# Interface edits to an antibody Fv against the toxin RelE

The Fv covered a surface of the archaeal addiction module toxin RelE formed by its N-terminal strand and neighbouring helices, where hydrophobic side chains lay among polar and charged ones. All structures and binding outcomes described here were computed, not measured.

Target sequence: MYNLDIKPEADKIFSKLSKKNKKQLAIIYKKIEEIRNNPEHDYKFLRTPLQSFKRVHIDKHFVLIFKIDHENEIVDIYYFDHHDKVYEWQPKE

Starting Fv: VH: EVQLVESGAEVKKPGSSVKVSCKASGYNFLLSIIHWVRQAPGQGLEWMGGIIVLIDEAYYAQKFQGRVTITADESTSTAYMELSSLRSEDTAVYYCARTYLFYPGYREVWGQGTTVTVSS VL: QSALTQPASVSGSLGQSVTISCTGTSSNDISKGFISWYQQHPGKAPNLMIYEKNRQSGVSNRFSGSKSGNTASLTISGLQAEDEADYYCSSWKGTVIQVFGGGTKLTVL

In silico complex, binder last:
């Protein structure tokens, strides 16, 4: 199981979800555990200009955005949003 | 700040049960995993189990499987640990501890401990 | 039998450095594990010192953790009288399951 790093922006989003949509947060938590247990899975990448980031769908219409550092065995969680808004996201790292 | 306040000391007879409470304040309870760790006099720390509050799923050390029940009540921000079929070797201090849902150690907090004495 | 192996005791003189080891077992390999270190003074709750490579807020930079293979180490430099305590390592499986070492009593000479 890979270690986990939650970036500050994602941490803020999850804190809001805990108050506004705990069911969705639970789905996100279970998906993150799945990714940590299956880091070698061939996850899809976002398109340009975000092509360095991997994504998985949550609730059909939302996307969890992450990277996997295989050398250090870390899953880095960056962002979560509706799929229509993901390409408006400006990564801060 | 997250604070954990445990219920008071208990004296129990062998064969009975004890239920210790752990009330959290100052943080989002749903972003918590609440752990129970005990320490017998002069002995080391022993993890008993923990509950992921968000999904209401409890996990137990094999040694305590079948004797321990860990629950959480979101409405009161309180976790509970119940240990049944008490024996003298269950005499210990029982700690609750909180870890962040996604990363152990980040904002980890410990309760003050609850002394449980089992004697006939 | 502890899930992780620690020496029962270590000692050091004021101002020196000590290292406390924590070794995984065949059933609890820690080479890829998440490791935490706790300090406990008599009559007090355990206090988290180190979680992976991070120090808990308020913990002196005299405390550092490292890991090589199946052995984690806590190093305390500039040893002070108040460092005399019991020290526990722990390993996490995911975010929920924890196992502890047997503990190490540090004596400051």
């Amino acid at each position: 199981m890979y270690n986990l790093d939650i970036k500050p922006e994602a941490d803020k989003i999850f804190s809001k979800l805990s108050k506004k949509n705990k069911k969705q947060l639970a789905i996100i938590y279970k998906k993150i555990e799945e990714i940590r247990n299956n880091p070698e899975h061939d996850y899809k990448f976002l398109r340009t200009p975000l092509q360095s980031f991997k994504r998985v769908h949550i609730d059909k219409h939302f996307v969890l955005i992450f990277k996997i550092d295989h050398e250090n065995e870390i899953v880095d969680i960056y962002y979560f949003d509706h799929h229509d808004k993901v390409y408006e996201w400006q990564p801060k790292e | 700040e997250v604070q954990l306040v445990e219920s008071g000391a208990e004296v129990k007879k062998p064969g009975s049960s004890v239920k210790v409470s752990c009330k959290a304040s100052g943080y989002n309870f749903l972003l918590s995993i609440i752990h129970w760790v005990r320490q017998a006099p002069g002995q080391g720390l022993e993890w008993m189990g923990g509950i992921i509050v968000l999904i209401d799923e409890a996990y137990y050390a094999q040694k305590f499987q079948g004797r321990v029940t860990i629950t959480a009540d979101e409405s009161t921000s309180t976790a509970y640990m119940e240990l049944s079929s008490l024996r003298s070797e269950d005499t210990a201090v029982y700690y609750c501890a909180r870890t962040y849902l996604f990363y152990p150690g980040y904002r980890e907090v410990w309760g003050q401990g609850t002394t449980v004495t089992v004697s006939s | 039998q502890s899930a992780l192996t620690q020496p029962a005791s270590v000692s050091g003189s004021l101002g020196q450095s000590v290292t406390i080891s924590c070794t995984g077992t065949s059933s609890n390999d820690i080479s890829k594990g998440f490791i935490s270190w706790y300090q406990q003074h008599p009559g007090k709750a355990p206090n988290l010192m180190i979680y992976e490579k991070n120090r808990q807020s308020g913990v002196s930079n005299r405390f550092s953790g490292s890991k090589s293979g199946n052995t984690a180490s806590l190093t305390i430099s500039g040893l002070q009288a108040e460092d005399e305590a019991d020290y526990y390592c722990s390993s996490w499986k995911g975010t929920v399951i924890q196992v502890f070492g047997g503990g190490t009593k540090l004596t400051v000479l």

Numbering is sequential along each chain and follows no antibody scheme. Binder residues are marked VH or VL, and unmarked numbered residues belong to RelE. Each trial was compared with the parent, the best design up to that point.

## VH Asn28 to Leu, VH Phe102 to Val, VH Tyr103 to Met, VL Phe34 to His

VH Asn28 hydrogen-bonded to Ser18, and VH Phe102 in CDR-H3 sat among Leu4, Ile6, Phe14, Tyr29 and Ile32. VH Tyr103 grazed Leu4, and VL Phe34 grazed Asn3. Replacing all four scored far below the parent, with no reliable binding pose. Valine probably underfilled the hydrophobic patch, although that edit was not isolated.

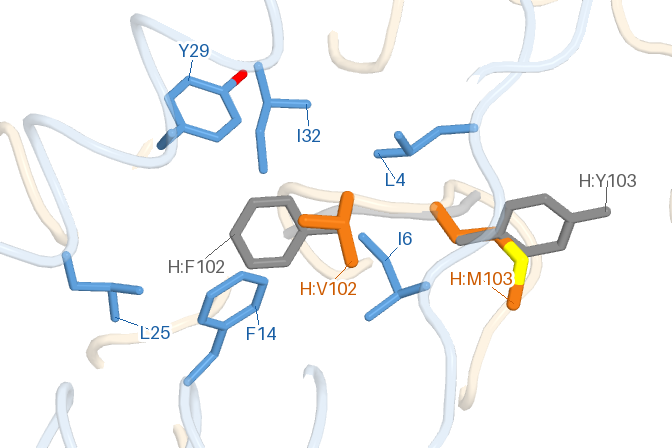
VH Phe102 to Val and VH Tyr103 to Met are overlaid on the parent's pose near Leu4, Phe14 and Tyr29, with old side chains gray, new ones orange and RelE blue. Throughout, dashed lines are the polar contacts of just the one model drawn; only those that persist from model to model count as bonds in the text.

## VH Leu101 to Tyr

VH Leu101 in CDR-H3 rested against Tyr29. Tyrosine scored below the parent. It only brushed Leu4, suggesting that the larger ring did not fit where leucine had.

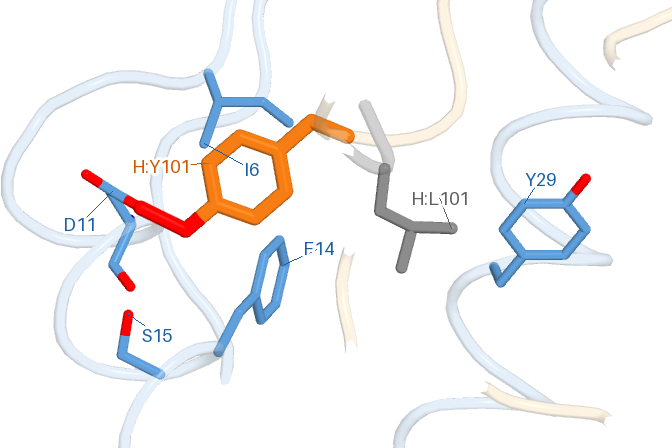
VH Leu101 to Tyr is shown with Ile6, Asp11 and Tyr29.

## VH Asn28 to Ser

VH Asn28 in CDR-H1 hydrogen-bonded to Ser18. Serine scored about level with the parent and was not kept. It made the same bond, so either small polar residue apparently sufficed.

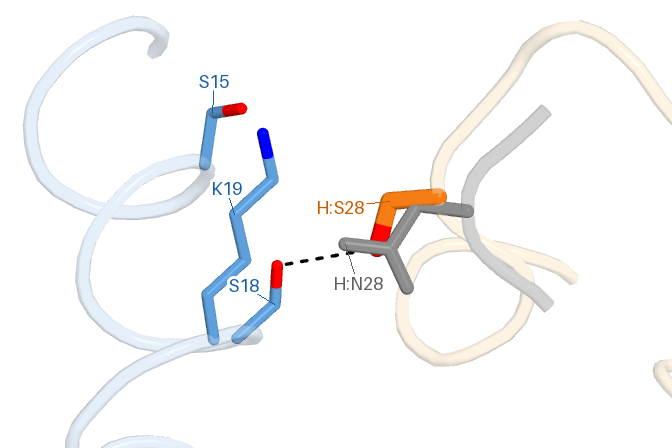
VH Asn28 to Ser appears beside Ser15, Ser18 and Lys19.

## VH Ile52 to Leu, VH Leu54 to Phe, VH Phe102 to Asn, VH Tyr103 to Leu

In CDR-H2, VH Ile52 touched Tyr29, and VH Leu54 touched Leu25 and Ala26. VH Phe102 filled the hydrophobic patch, and VH Tyr103 skimmed Leu4. The variant scored far below the parent.

The pose shifted and CDR-H1 lost packing. VH Phe54 and VH Leu103 found additional contacts, but VH Leu52 disengaged and VH Asn102 merely grazed Arg36. Exchanging the central ring for a polar amide was a plausible cause.

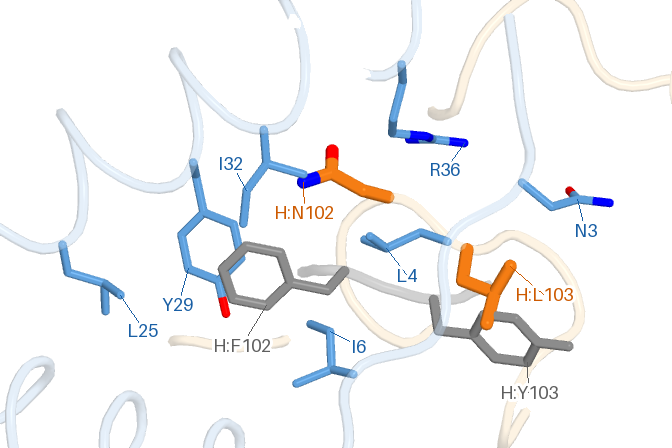
VH Phe102 to Asn and VH Tyr103 to Leu are shown with Leu4, Tyr29 and Arg36.

## VH Tyr103 to Ala

VH Tyr103 made only glancing contact with Leu4. Alanine scored above the parent and was carried forward. It had no stable contact itself, but VL Phe34 gained packing against Tyr2 and VL Tyr51 a hydrogen bond to Asn3. Removing the ring may have let VL settle against the N-terminus.

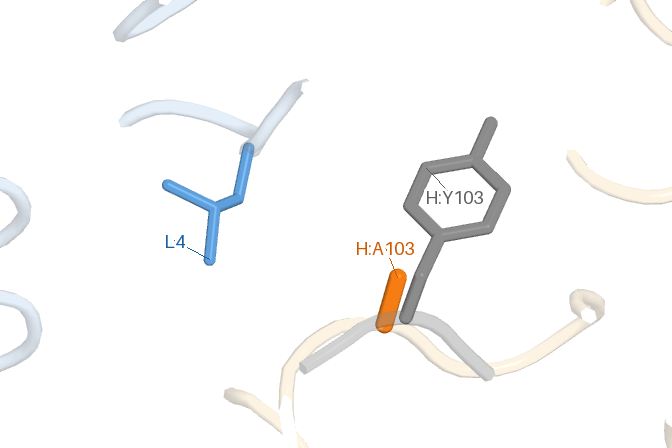
VH Tyr103 to Ala is shown near Leu4.

## VH Leu101 to Glu

Glutamate replaced the leucine lying against Tyr29. The variant scored far below the parent and could not be placed reliably. Burying a negative charge near Asp11 was probably costly.

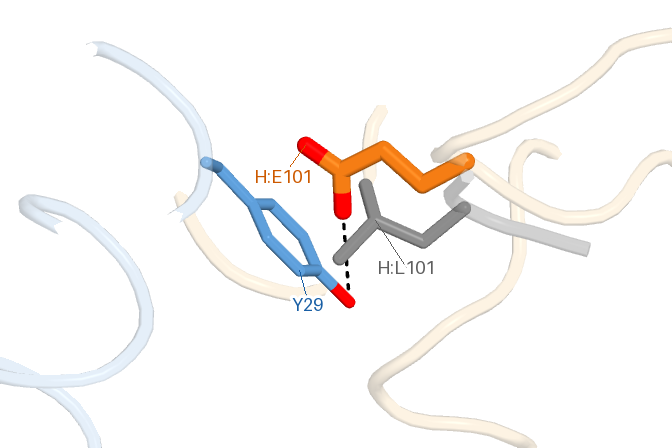
VH Leu101 to Glu is shown with Tyr29.

## VH Leu30 to Asp, VL Phe34 to Thr, VL Tyr51 to Gln, VL Thr95 to Phe

VH Leu30 lay against Ser18 and Lys22, and VL Phe34 covered Met1, Tyr2 and Asn3. VL Tyr51 and VL Thr95 hydrogen-bonded to Asn3 and Tyr29, respectively. Together the edits scored below the parent.

VH Asp30 formed a salt bridge with Lys22, and VL Phe95 reached Leu4 and Arg36. However, VL Thr34 and VL Gln51 largely released the N-terminus, which may have outweighed those gains.

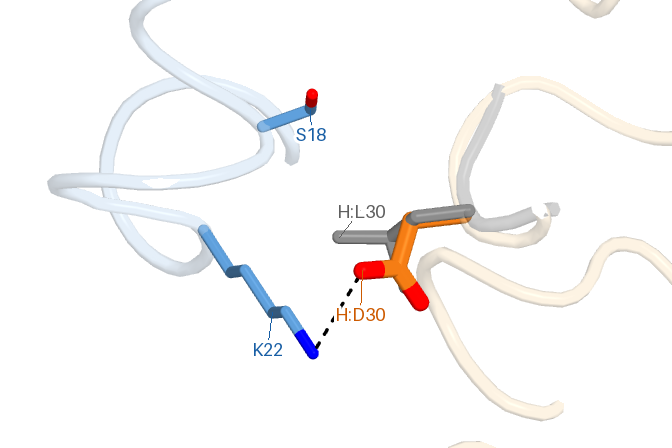
VH Leu30 to Asp appears beside Ser18 and Lys22.

## VH Leu101 to Lys

The leucine beside Tyr29 became lysine, which scored far below the parent. It turned toward Ile6 and formed a salt bridge with Asp11, while VH Phe102 lost Phe14 and VH Leu31 lost Ser15 and Ser18. The ion pair apparently could not repay the lost packing.

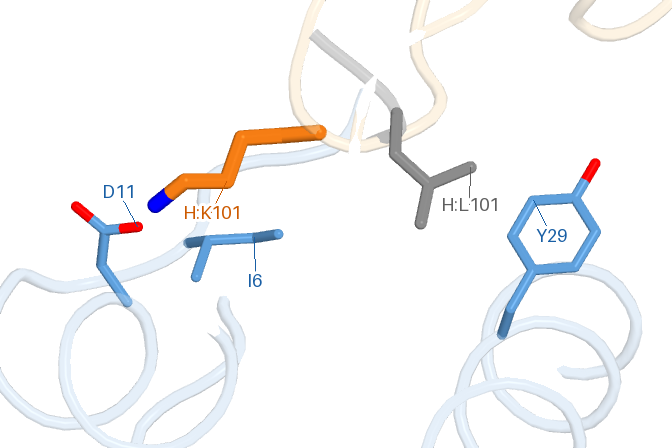
VH Leu101 to Lys is shown with Ile6, Asp11 and Tyr29.

## VH Leu31 to Val, VL Tyr51 to Thr, VL Glu52 to Ala

VH Leu31 contacted Ser15 and Ser18, while VL Tyr51 hydrogen-bonded to Asn3 and VL Glu52 grazed it. This combination scored above the parent and replaced it.

The smaller side chains touched little, and VH Ile55 lost Ala26 and Lys30. In CDR-H3, however, VH Tyr100 packed against Asp11, VH Tyr106 reached Asp5, and VH Pro104 took over Leu4 from VH Phe102. The gain may have come from reseating this loop, but no single edit could be credited.

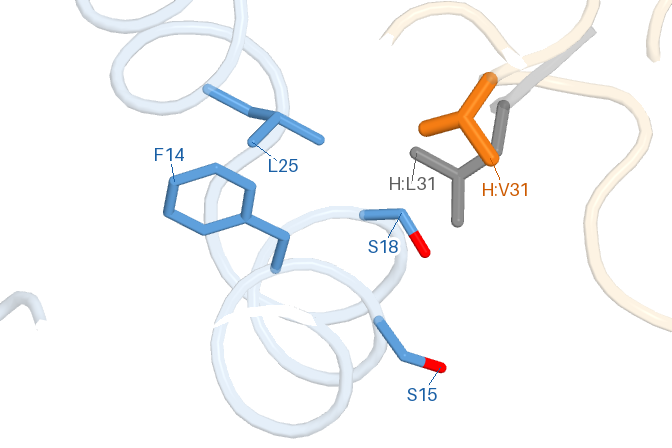
VH Leu31 to Val appears with Ser15, Ser18 and Leu25.

## VL Thr51 to Tyr

VL Thr51, a framework residue, had no lasting target contact. Restoring tyrosine alone scored below the parent. The bond to Asn3 did not return, and CDR-H3 lost contacts with Leu4, Asp5 and Asp11. In this setting the ring seemed to add bulk without finding a partner.

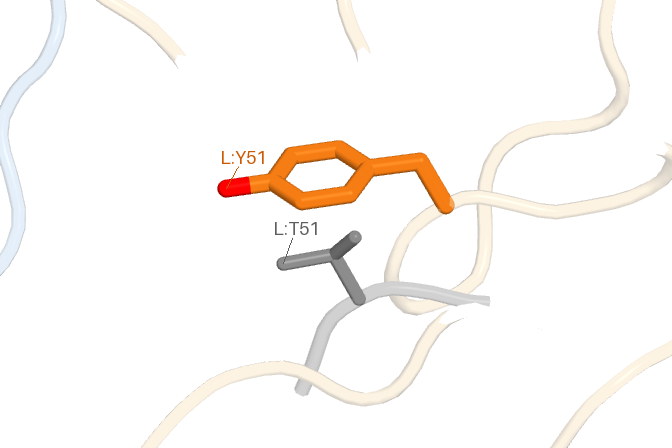
VL Thr51 to Tyr is shown with no RelE residue near enough to draw.

## VL Gly33 to Asn

VL Gly33 in CDR-L1 lay just within reach of Glu73. Asparagine scored roughly even with the parent and was not retained. It made no persistent contact, consistent with a peripheral position.

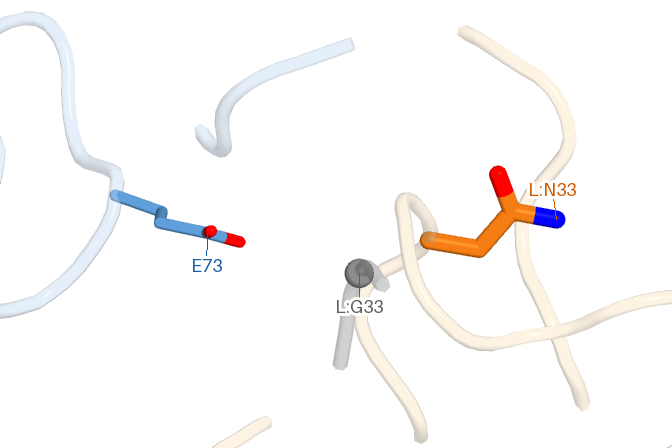
VL Gly33 to Asn is shown near Glu73.

## VH Arg107 to Gly

VH Arg107 in CDR-H3 formed a salt bridge with Asp11. With glycine, the design scored below the parent. The bridge vanished and VH Tyr106 left Asp5, so arginine probably both paired with the acid and steadied the loop.

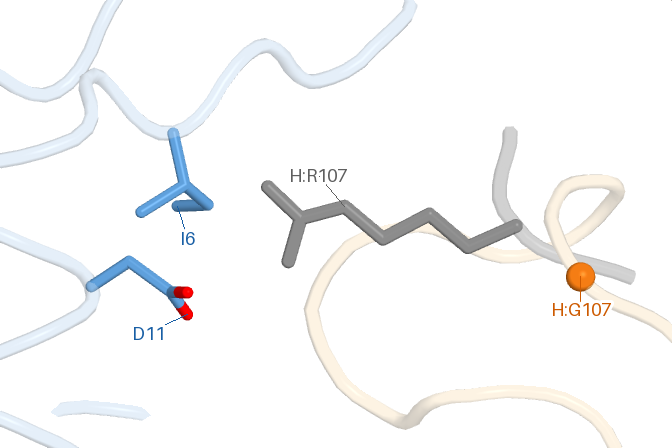
VH Arg107 to Gly appears with Ile6 and Asp11.

## VH Tyr100 to Lys, VH Tyr106 to Lys, VL Phe34 to Leu

VH Tyr100 hydrogen-bonded to and leaned on Asp11, VH Tyr106 touched Asp5, and VL Phe34 touched Asn3. The set scored below the parent.

VH Lys100 paired with Asp11, but VH Arg107 lost its bridge, perhaps because the two cations competed. VH Lys106 found no stable partner and VL Leu34 scarcely reached Asn3, so either could also have contributed.

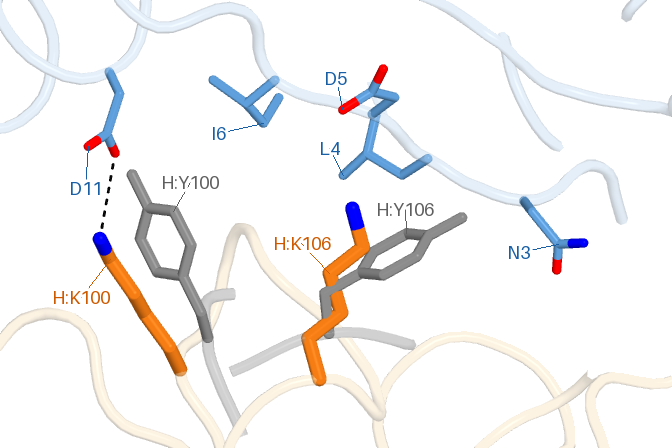
VH Tyr100 to Lys and VH Tyr106 to Lys are shown with Asp5 and Asp11.

## VL Gly94 to Leu

VL Gly94 in CDR-L3 brushed Met1. Leucine scored about the same as the parent and was not adopted. Its contacts with Met1, Glu33 and Asn37 were presumably too light to matter.

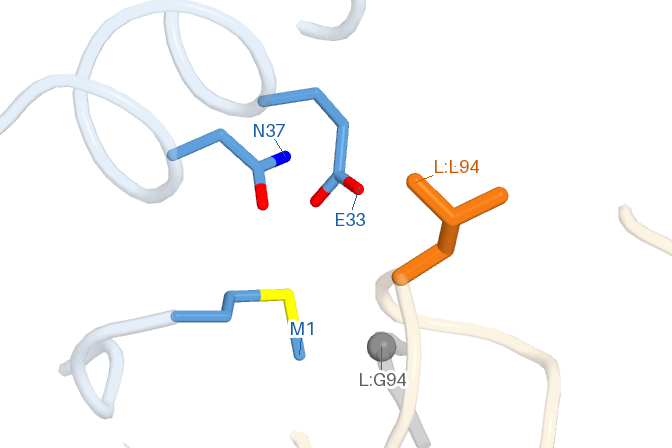
VL Gly94 to Leu appears near Met1, Glu33 and Asn37.

## VH Asn28 to Gln, VL Gly33 to Lys, VL Phe34 to Leu

VH Asn28 hydrogen-bonded to Ser18, VL Gly33 skimmed Glu73, and VL Phe34 rested on Asn3. The result scored far below the parent.

The Ser18 and Asn3 contacts survived, and VL Lys33 engaged nothing. Elsewhere, VH Tyr106 lost Asp5 and VL Thr95 lost a hydrogen bond to Arg36. These changes did not readily explain so large a drop.

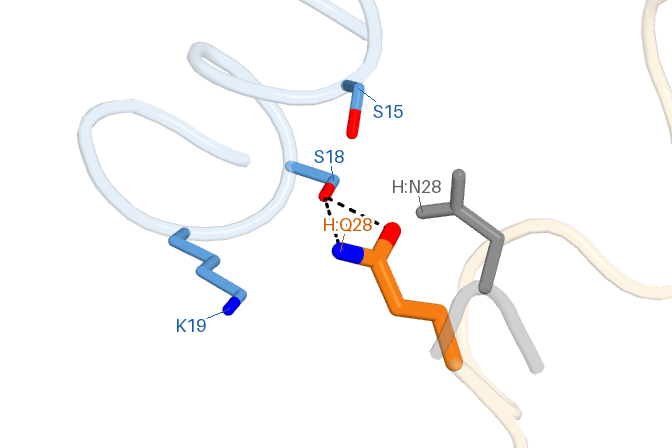
VH Asn28 to Gln is shown beside Ser15, Ser18 and Lys19.

## VH Ile55 to Leu, VH Tyr106 to Lys, VL Thr51 to Tyr, VL Ala52 to Glu

VH Ile55 in CDR-H2 touched Tyr29 and VH Tyr106 touched Asp5, while neither VL residue held a contact. The variant scored above the parent, and all four edits were carried forward.

VH Leu55 spanned Ala26, Tyr29 and Lys30, and VH Lys106 formed a salt bridge with Asp5. VL Tyr51 packed against and hydrogen-bonded to Asn3, which VL Glu52 grazed, and VL Phe34 regained Met1 and Tyr2. VH Lys106 and VL Tyr51 had each failed to engage in an earlier trial, so their value probably depended on the surrounding residues.

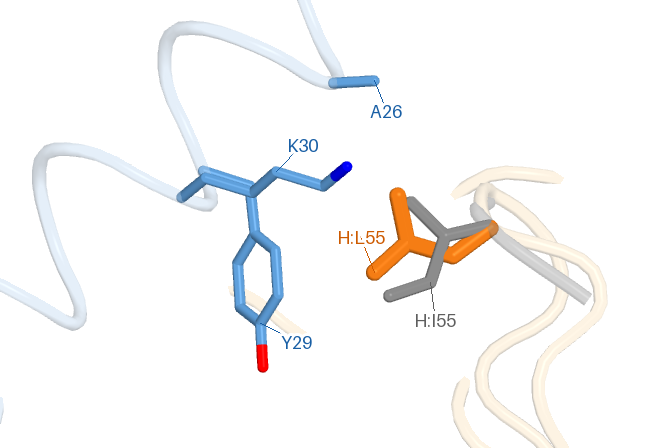
VH Ile55 to Leu appears with Ala26, Tyr29 and Lys30.

## VL Tyr51 to Met

VL Tyr51 held Asn3 through packing and a hydrogen bond. Methionine scored far below the parent. It made no stable contact, VL Phe34 lost Met1 and Tyr2, and VH Pro104 lost Leu4. Where it could reach Asn3, tyrosine seemed to secure the binder along the whole N-terminal segment.

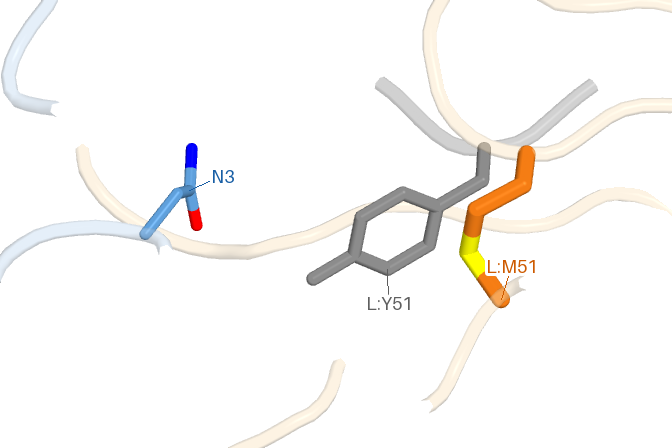
VL Tyr51 to Met is shown with Asn3.

## The best design and what the predictions favored

The best design scored far above the start and had a confidently predicted interface. Its net edits were VH Leu31 to Val, VH Ile55 to Leu, VH Tyr103 to Ala and VH Tyr106 to Lys, leaving VL as it began.

Best Fv: VH: EVQLVESGAEVKKPGSSVKVSCKASGYNFLVSIIHWVRQAPGQGLEWMGGIIVLLDEAYYAQKFQGRVTITADESTSTAYMELSSLRSEDTAVYYCARTYLFAPGKREVWGQGTTVTVSS VL: QSALTQPASVSGSLGQSVTISCTGTSSNDISKGFISWYQQHPGKAPNLMIYEKNRQSGVSNRFSGSKSGNTASLTISGLQAEDEADYYCSSWKGTVIQVFGGGTKLTVL

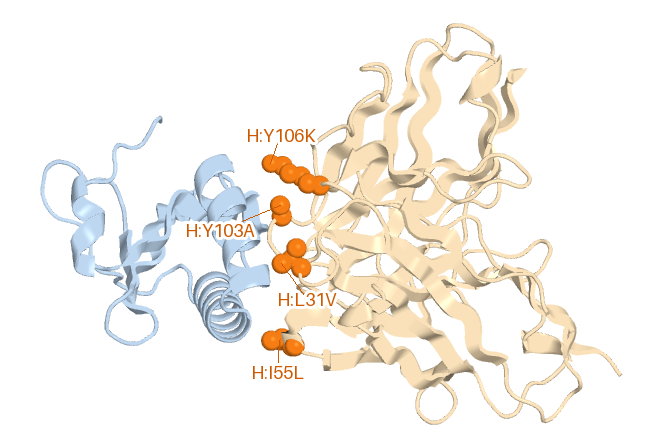
The whole complex shows RelE in pale blue and the Fv in pale orange, with side chains that differ from the start as orange spheres.

The predictions favored a hydrophobic centre on the helices, with VH Phe102 against Phe14, Leu25, Tyr29 and Ile32. Aliphatic side chains at VH positions 52, 54, 55 and 101 covered Tyr29 and its neighbours.

Around this centre they favored matched polar partners: VH Lys106 for Asp5, VH Tyr100 and VH Arg107 for Asp11, VH Glu74 for Lys22, and VL Thr95 for Glu33 and Arg36. The N-terminus suited the aromatic VL Phe34 and VL Tyr51, the latter only when it reached Asn3, together with a small residue at VH position 103.

They disfavored a charge or a bulky ring at VH position 101, removal of VH Arg107, and combinations that put a small or polar residue at VH position 102. New salt bridges did not improve predicted binding in variants that gave up the central packing or the hold on the N-terminus.